The target is a rhodanese domain-containing protein from Alphaproteobacteria.

Target sequence: MDCVWLNSNLHNANVRIFDCSTFLNYTDDHPTKPYDVVSGFSEYKKAHIPNSAFLDLQNSFSKKGSAYSFTLPELTELAVAFQHEGVGNNCHVILYSRNGIQWATRFWWMLYVVGYKKVSILNGGFQEWLNLGLQQRLK

Starting minibinder sequence: QIREFTSQEARDFLKAQLGDEGSPKEIQKLDIPDGMSLEEIREILVERNPSMAEPMDELLEVLR

Folding the sequences together gives this model.
């Protein structure tokens, strides 16, 4: 999905746009893994694509109580979490991320495994959106 | 349009798809060269989680 197309469809009621961003802060002091997981929500609040919402991988879309980060929750729970964010009713879901495609692709395949296939990834993500000088929401 | 990944970008991609069950300390230690394509990274991903083969093939089609 190209940024120019999405910019022309920001007010299309059948399009749902999500910021999928997570940040990994690499540290030496964690006993079992090389990083801390930081939610992308603070960056989302600073600026985002207009009419986009935020999906929090670790805090809202991962198995609760797991010793592991990013563990896939039970598929029924995952489907409910997506429905709560307004995924459904044959809407076209558009995914983007800020620091690497991997967070958008993570959400893409989670949607795939719950059977929701009307999903696109924004080509070039938020960086390309900014490079093209397209409008952004600051609130 | 699948771009080349730096070594760290490839490791970050693998970690995001596999989660901590994919052994992120082992993934961080992988000798991955700069300039890997997403297709090459897919081979590593599927070797560690074979159930990802079909979703990754569909994803590569979506990404062009």
């Amino acid at each position: 999905m190209d940024c120019v197309w999405l910019n022309s469809n920001l007010h299309n009621a059948n399009v749902r746009i999500f910021d999928c961003s997570t940040f990994l802060n690499y540290t030496d002091d964690h006993p079992t893994k090389p990083y801390d997981v930081v939610s992308g929500f603070s960056e989302y609040k600073k600026a985002h694509i207009p009419n986009s919402a935020f999906l929090d991988l670790q805090n809202s879309f991962s198995k609760k109580g797991s010793a592991y980060s990013f563990t896939l929750p039970e598929l029924t729970e995952l489907a409910v979490a997506f429905q709560h964010e307004g995924v459904g009713n044959n809407c076209h879901v558009i995914l983007y991320s800020r620091n690497g495609i991997q967070w958008a692709t993570r959400f893409w395949w989670m949607l795939y495994v719950v059977g929701y296939k009307k999903v696109s990834i924004l080509n070039g993500g938020f960086q390309e959106w900014l490079n093209l000088g397209l409008q952004q929401r600051l609130k | 349009q699948i771009r080349e990944f730096t070594s760290q970008e490839a490791r970050d991609f693998l970690k995001a798809q596999l989660g901590d069950e994919g052994s992120p300390k082992e993934i961080q230690k992988l000798d991955i060269p700069d300039g890997m394509s997403l297709e090459e990274i897919r081979e590593i991903l599927v070797e560690r989680n074979p159930s990802m083969a079909e979703p990754m093939d569909e994803l590569l089609e979506v990404l062009r």

All structures and outcomes here are computed predictions, and none has been tested in the laboratory.

The first mutant changes the binder's glycine 19 to leucine, in a loop that only grazes the target's Ser69, Phe70 and Arg106. Predicted affinity is lower, so the starting design remains the incumbent, the design on which mutations are tried. Leu19 reaches the target's Leu72 and Trp109, but the binder's Gln17 loses its backbone hydrogen bond to target Arg106. The loop may depend on a backbone shape that glycine adopts most easily.

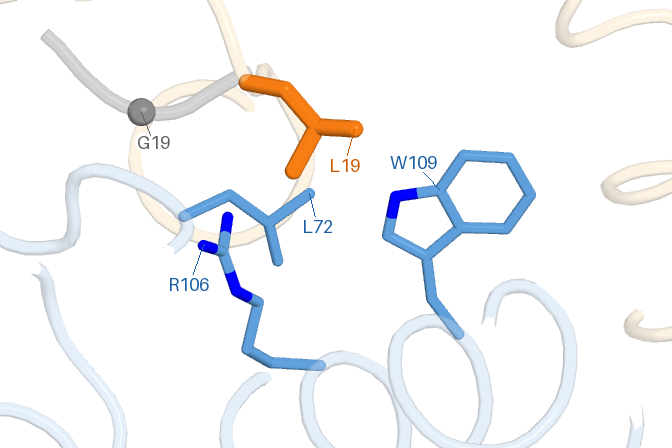
Glycine 19 to leucine, with the old side chain in gray, the new one in orange, and the target's Leu72, Arg106 and Trp109 in blue. Each close-up shows one of several predicted models, with close polar atoms joined by dashes; the text goes by what most predictions agree on, which may be fewer bonds.

Glutamine 17 to arginine alters a residue in the binder's first helix that hydrogen bonds with the target's Gln102, Thr105, Arg106 and Trp109. The predicted effect is strongly negative, and the mutation is dropped. This mutant cannot be placed reliably on the target, so its contacts are unknown. One possibility is that a positive charge is unwelcome so near the target's Arg106.

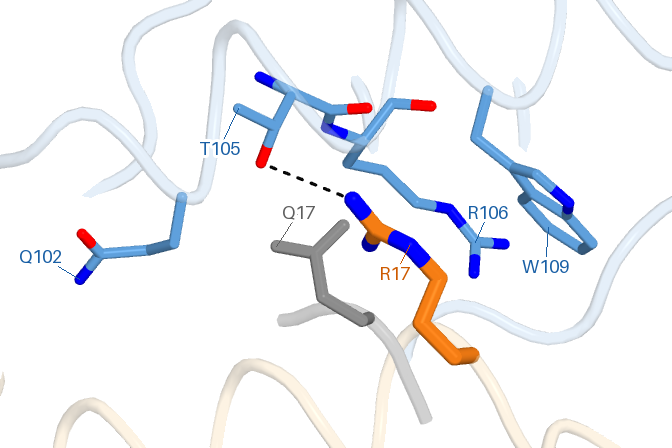
Glutamine 17 to arginine, shown with the target's Gln102, Thr105, Arg106 and Trp109.

At the binder's C terminus, arginine 64 to tyrosine replaces a residue with no lasting hold on the target. The score is essentially unchanged, and the incumbent stays. Tyrosine finds no steady partner either, which probably explains the indifference, although the binder's Val62 loses its contact with target Trp108.

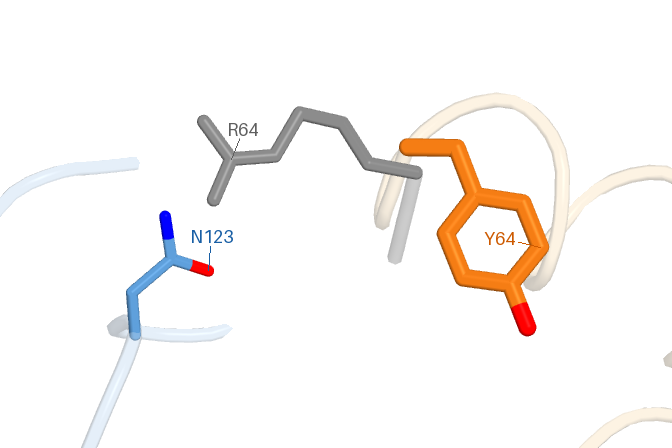
Arginine 64 to tyrosine, shown with the target's Asn123.

Valine 62 to methionine lies in the binder's fourth helix, where the valine rests against the target's Trp108. This mutant is superior by the score and becomes the incumbent. Met62 keeps the tryptophan contact and also reaches Ile121 on a target strand. Its longer, flexible side chain appears to span a hydrophobic patch that the short, branched valine covers only in part.

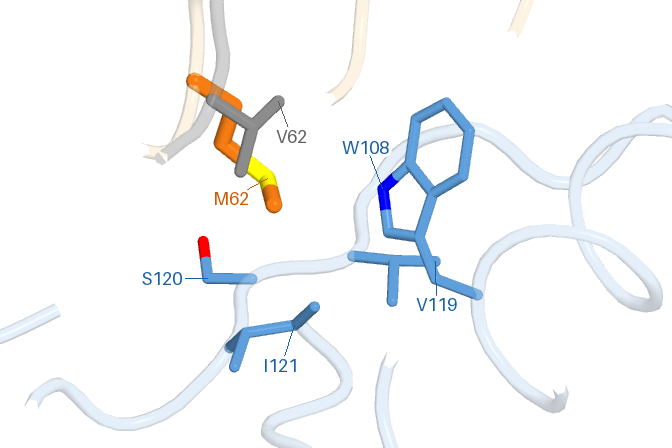
Valine 62 to methionine, with the target's Trp108, Val119, Ser120 and Ile121.

With Met62 in place, aspartate 20 to valine removes a charge from a binder loop that lightly brushes the target's Tyr68 and Ser69. The predicted effect is neutral, and aspartate is retained. Val20 makes no persistent contact, while the binder's Gln17 shifts a hydrogen bond from the backbone of target Gln102 to that of Thr105. In this incumbent, the aspartate seems to have little to lose.

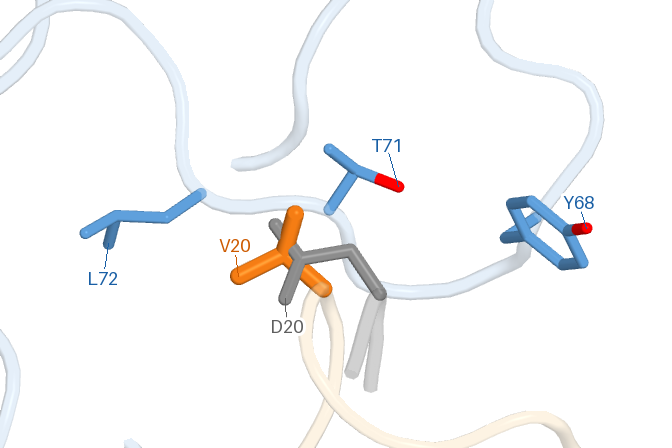
Aspartate 20 to valine, with the target's Tyr68, Thr71 and Leu72.

Lysine 25 to glutamate reverses a charge in the binder's second helix. The lysine hydrogen bonds to the backbone of the target's His30 and Pro31 and lies against Thr32 and Lys33 in the same loop. Predicted affinity is higher, and the mutation is carried forward. Yet Glu25 only skims the target's Thr32 and Pro34, so the contacts do not explain the gain. A negative charge may simply suit the surroundings of target Lys33 better, though no salt bridge appears.

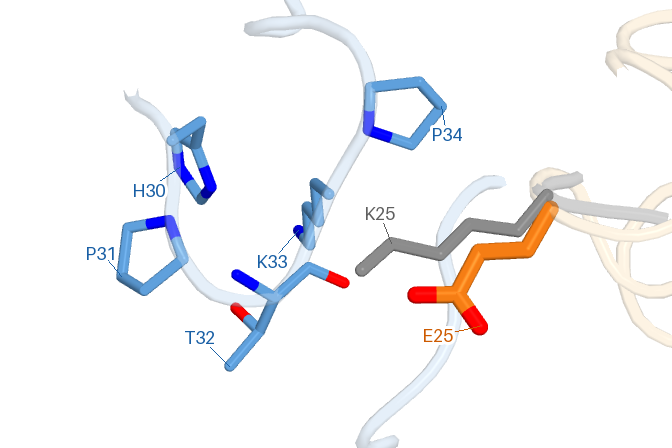
Lysine 25 to glutamate, beside the target loop from His30 to Pro34.

In the binder's fourth helix, glutamate 58 to serine shortens a residue that leans on the target's Trp108 and forms a salt bridge with its Lys117. The mutant is inferior by the score and is set aside. Ser58 touches the target's Trp108 and Tyr112, but a small, neutral side chain cannot replace the charge pair, whose loss is the likely cost. Serine also tends to favor helices less than glutamate does.

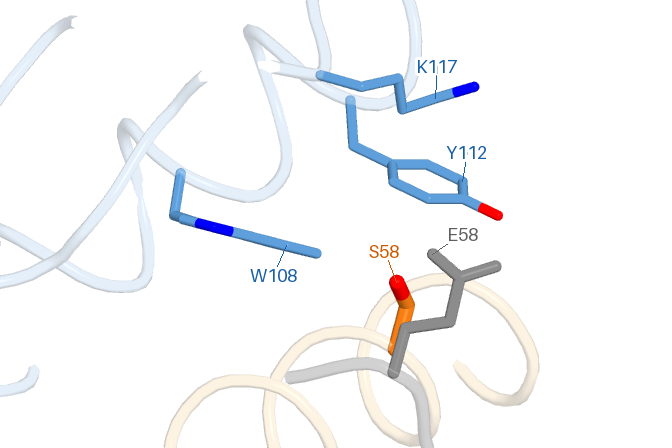
Glutamate 58 to serine, with the target's Trp108, Tyr112 and Lys117.

Further along that helix, leucine 63 to valine trims a side chain nestled against the target's Ile101 and Ile121. Predicted affinity is much lower, so leucine stays. Val63 loses Ile121 and scarcely reaches Ile101. Being hydrophobic is apparently not enough here, as the side chain also needs the length to meet the two isoleucines.

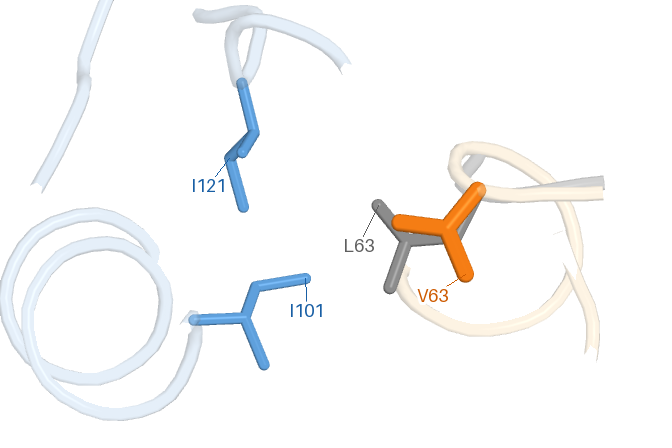
Leucine 63 to valine, with the target's Ile101 and Ile121.

Glycine 19 to serine puts a small polar group where the binder's loop passes lightly over the target's Ser69, Phe70 and Arg106. By the score it is far inferior, and glycine is kept. Ser19 hydrogen bonds to target Arg106 and the Phe70 backbone, but the binder's Gln17 loses its hydrogen bonds with Arg106. Since leucine also disturbs that pairing, a side chain here may make its own contacts at a neighbor's expense.

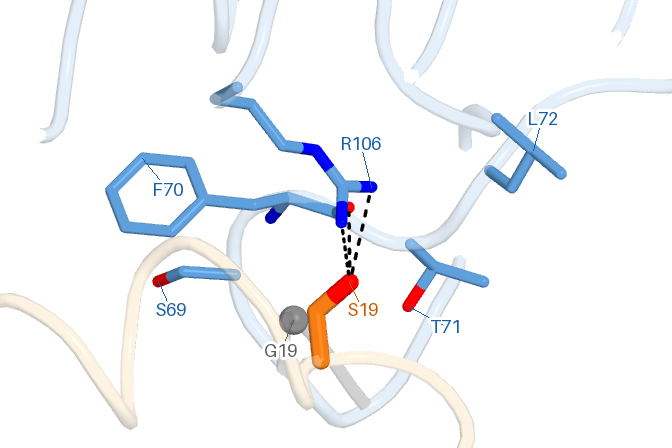
Glycine 19 to serine, with the target's Ser69, Phe70, Thr71, Leu72 and Arg106.

Glutamine 17 to tyrosine places an aromatic ring where the incumbent's glutamine hydrogen bonds with the target's Thr105 and Arg106. Predicted affinity is about the same, and the incumbent stands. Tyr17 bonds with both residues and also lies against target Trp109, while the binder's Phe13 loses touch with Thr105. Gains and losses may cancel. The site evidently has room for bulk, so size alone is unlikely to explain the arginine result.

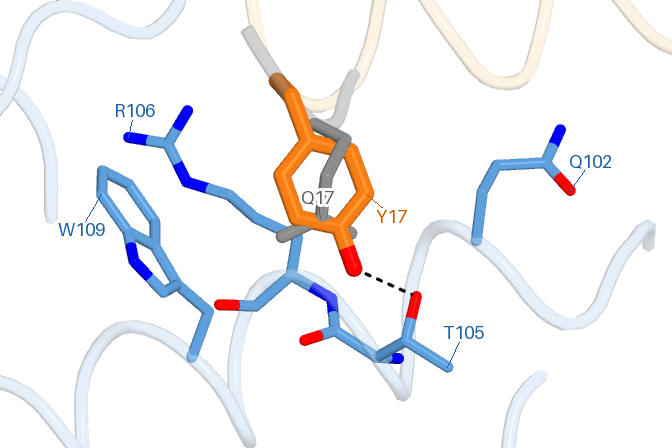
Glutamine 17 to tyrosine, with the target's Gln102, Thr105, Arg106 and Trp109.

Also in the binder's first helix, lysine 15 to isoleucine replaces a residue that hydrogen bonds to the target's Tyr26 and rests on its Tyr35. The predicted effect is positive, and Ile15 joins Glu25 and Met62 in the incumbent. Isoleucine gives up the hydrogen bond but sits against both Leu24 and Tyr35 of the target. These strand residues offer a largely nonpolar surface, which plausibly suits a hydrocarbon side chain better than a charged one.

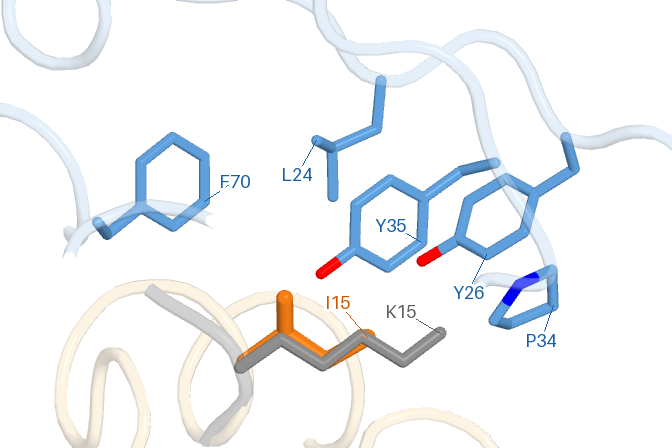
Lysine 15 to isoleucine, with the target's Leu24, Tyr26, Pro34, Tyr35 and Phe70.

Leucine 18 to tyrosine enlarges a residue at the end of the binder's first helix that has only glancing contact with the target's Arg106. The score hardly moves, and leucine remains. Tyr18 is just as marginal to the interface, so the ring probably has little to engage, even though nearby backbone hydrogen bonds to Arg106 rearrange.

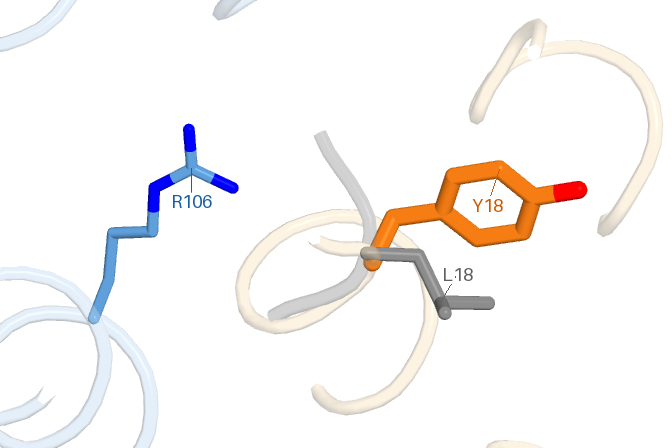
Leucine 18 to tyrosine, with the target's Arg106.

Methionine 56 to phenylalanine changes a position in the binder's fourth helix that has no regular contact with the target. The mutant is level with the incumbent by the score and is not adopted. Phe56 likewise stays clear of the target. Extra hydrophobic bulk seems to offer little when it has no partner across the interface.

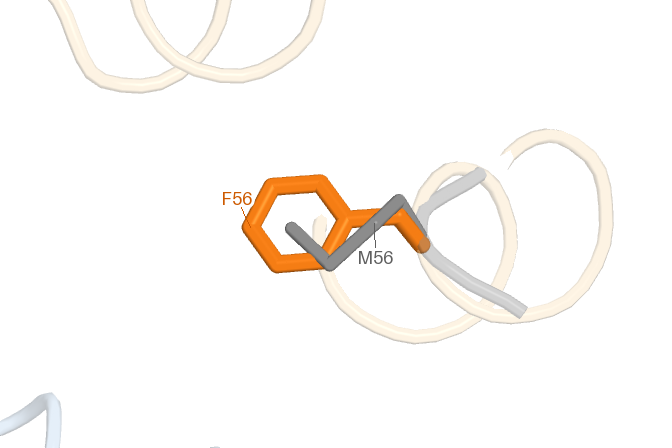
Methionine 56 to phenylalanine, with no target residue near enough to be drawn.

Aspartate 20 to asparagine keeps the shape of this binder residue while removing its charge. In the incumbent, the aspartate now lies against the target's Tyr68 and Thr71 and hydrogen bonds to the latter. There is no appreciable predicted effect, so aspartate stays. Asn20 touches both residues without the hydrogen bond, suggesting that neither that bond nor the charge matters much.

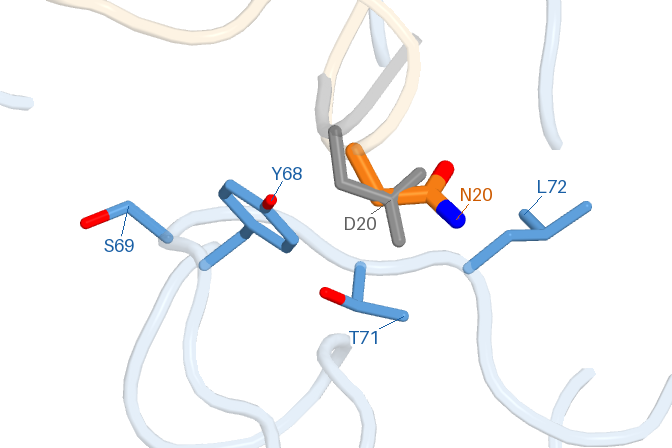
Aspartate 20 to asparagine, with the target's Tyr68, Ser69, Thr71 and Leu72.

Leucine 18 to isoleucine moves the branch point of a binder side chain that just brushes the target's Arg106. The predicted effect is negative, and the mutation is discarded. The Ile18 backbone hydrogen bonds to Arg106, but the binder's Gln17 loses its bonds to the backbone of target Thr105 and Arg106. Isoleucine branches next to the main chain, unlike leucine or the tolerated tyrosine, and this may distort the end of the helix.

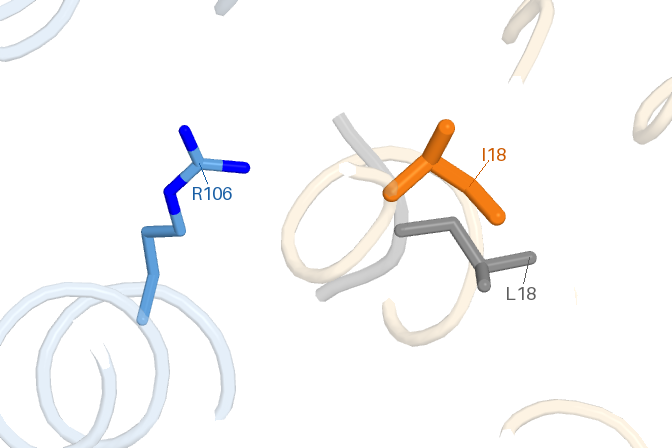
Leucine 18 to isoleucine, with the target's Arg106.

Leucine 59 to histidine brings a polar ring into the binder's fourth helix, where leucine fits against the target's Thr105 and Trp108. This mutant is far inferior by the score, leaving the incumbent in place. His59 keeps both contacts, reaches target Ile121 and hydrogen bonds to Thr105, while the binder's Gln17 loses its own bonds to that threonine. Burying polar atoms and competing with Gln17 probably cost more than the added contacts return.

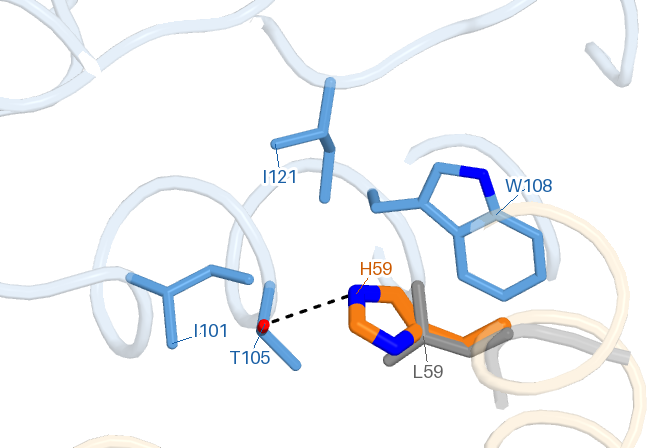
Leucine 59 to histidine, with the target's Ile101, Thr105, Trp108 and Ile121.

Leucine 63 to lysine introduces a charge where the binder meets the target's Ile101 and Ile121. Predicted affinity is sharply lower, and leucine is retained. Lys63 leaves both isoleucines and hydrogen bonds to the target's Asn123, and the salt bridge from binder Glu58 to target Lys117 also disappears. As with valine, poor coverage of the hydrophobic patch is the likely cause.

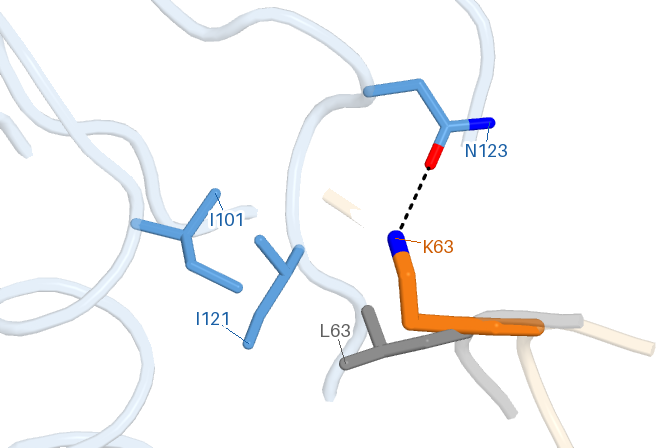
Leucine 63 to lysine, with the target's Ile101, Ile121 and Asn123.

Aspartate 20 to leucine puts a nonpolar side chain at the binder position that touches the target's Tyr68 and hydrogen bonds to its Thr71. The mutant is inferior by the score and is not kept. Leu20 holds on to Tyr68 but loses Thr71. That lost contact may matter, since asparagine preserves it at no cost. The explanation is tentative, because valine is tolerated with no steady contact, albeit in an earlier incumbent.

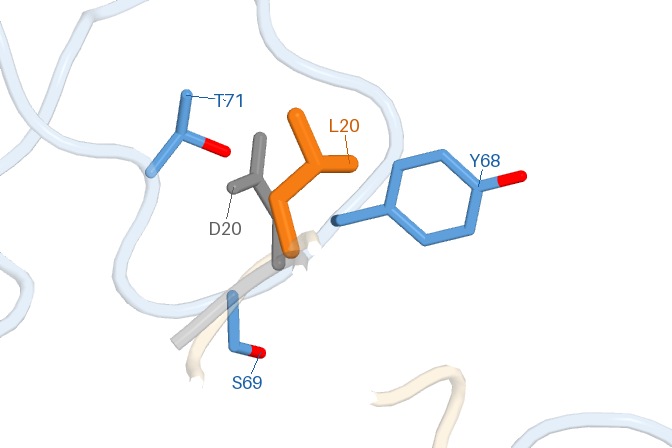
Aspartate 20 to leucine, with the target's Tyr68, Ser69 and Thr71.

The best design overall combines valine 62 to methionine, lysine 25 to glutamate and lysine 15 to isoleucine. It is far superior to the starting design by the score, and its interface is predicted with confidence.

Final sequence: QIREFTSQEARDFLIAQLGDEGSPEEIQKLDIPDGMSLEEIREILVERNPSMAEPMDELLEMLR

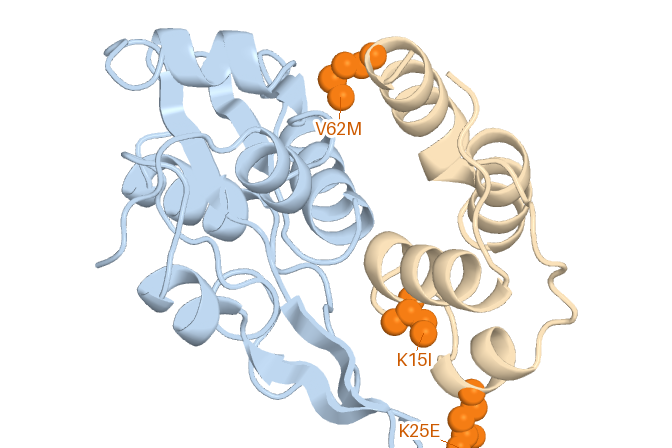
The final complex, with the target in pale blue, the binder in pale orange, and the binder's Ile15, Glu25 and Met62 side chains as orange spheres.

For this target, the predictions favor a binder whose fourth helix covers the target's Ile101, Thr105, Trp108 and Ile121 with nonpolar side chains of sufficient reach: leucine at 59 and 63, and methionine at 62. At the edge of that patch, glutamate at 58 pairs with the target's Lys117. In the binder's first helix, the predictions favor a hydrophobic residue at 15, against the target's Leu24 and Tyr35, and an uncharged hydrogen bonding residue at 17, glutamine or tyrosine, for its Thr105 and Arg106. The binder's Phe13, Ala16, Pro24, Met52 and Pro55 also line the modelled interface, though alternatives there are untested.

Elsewhere on the binder, the predictions prefer glycine at 19 and glutamate over lysine at 25, and are indifferent to the changes tried at 56 and 64. They disfavor arginine at 17, isoleucine at 18, leucine at 20, serine at 58, a polar ring at 59, and a shorter or charged residue at 63. Added hydrogen bonds bring no predicted benefit in the mutants where they come with lost hydrophobic packing or with disruption of the bonds made by the binder's Gln17.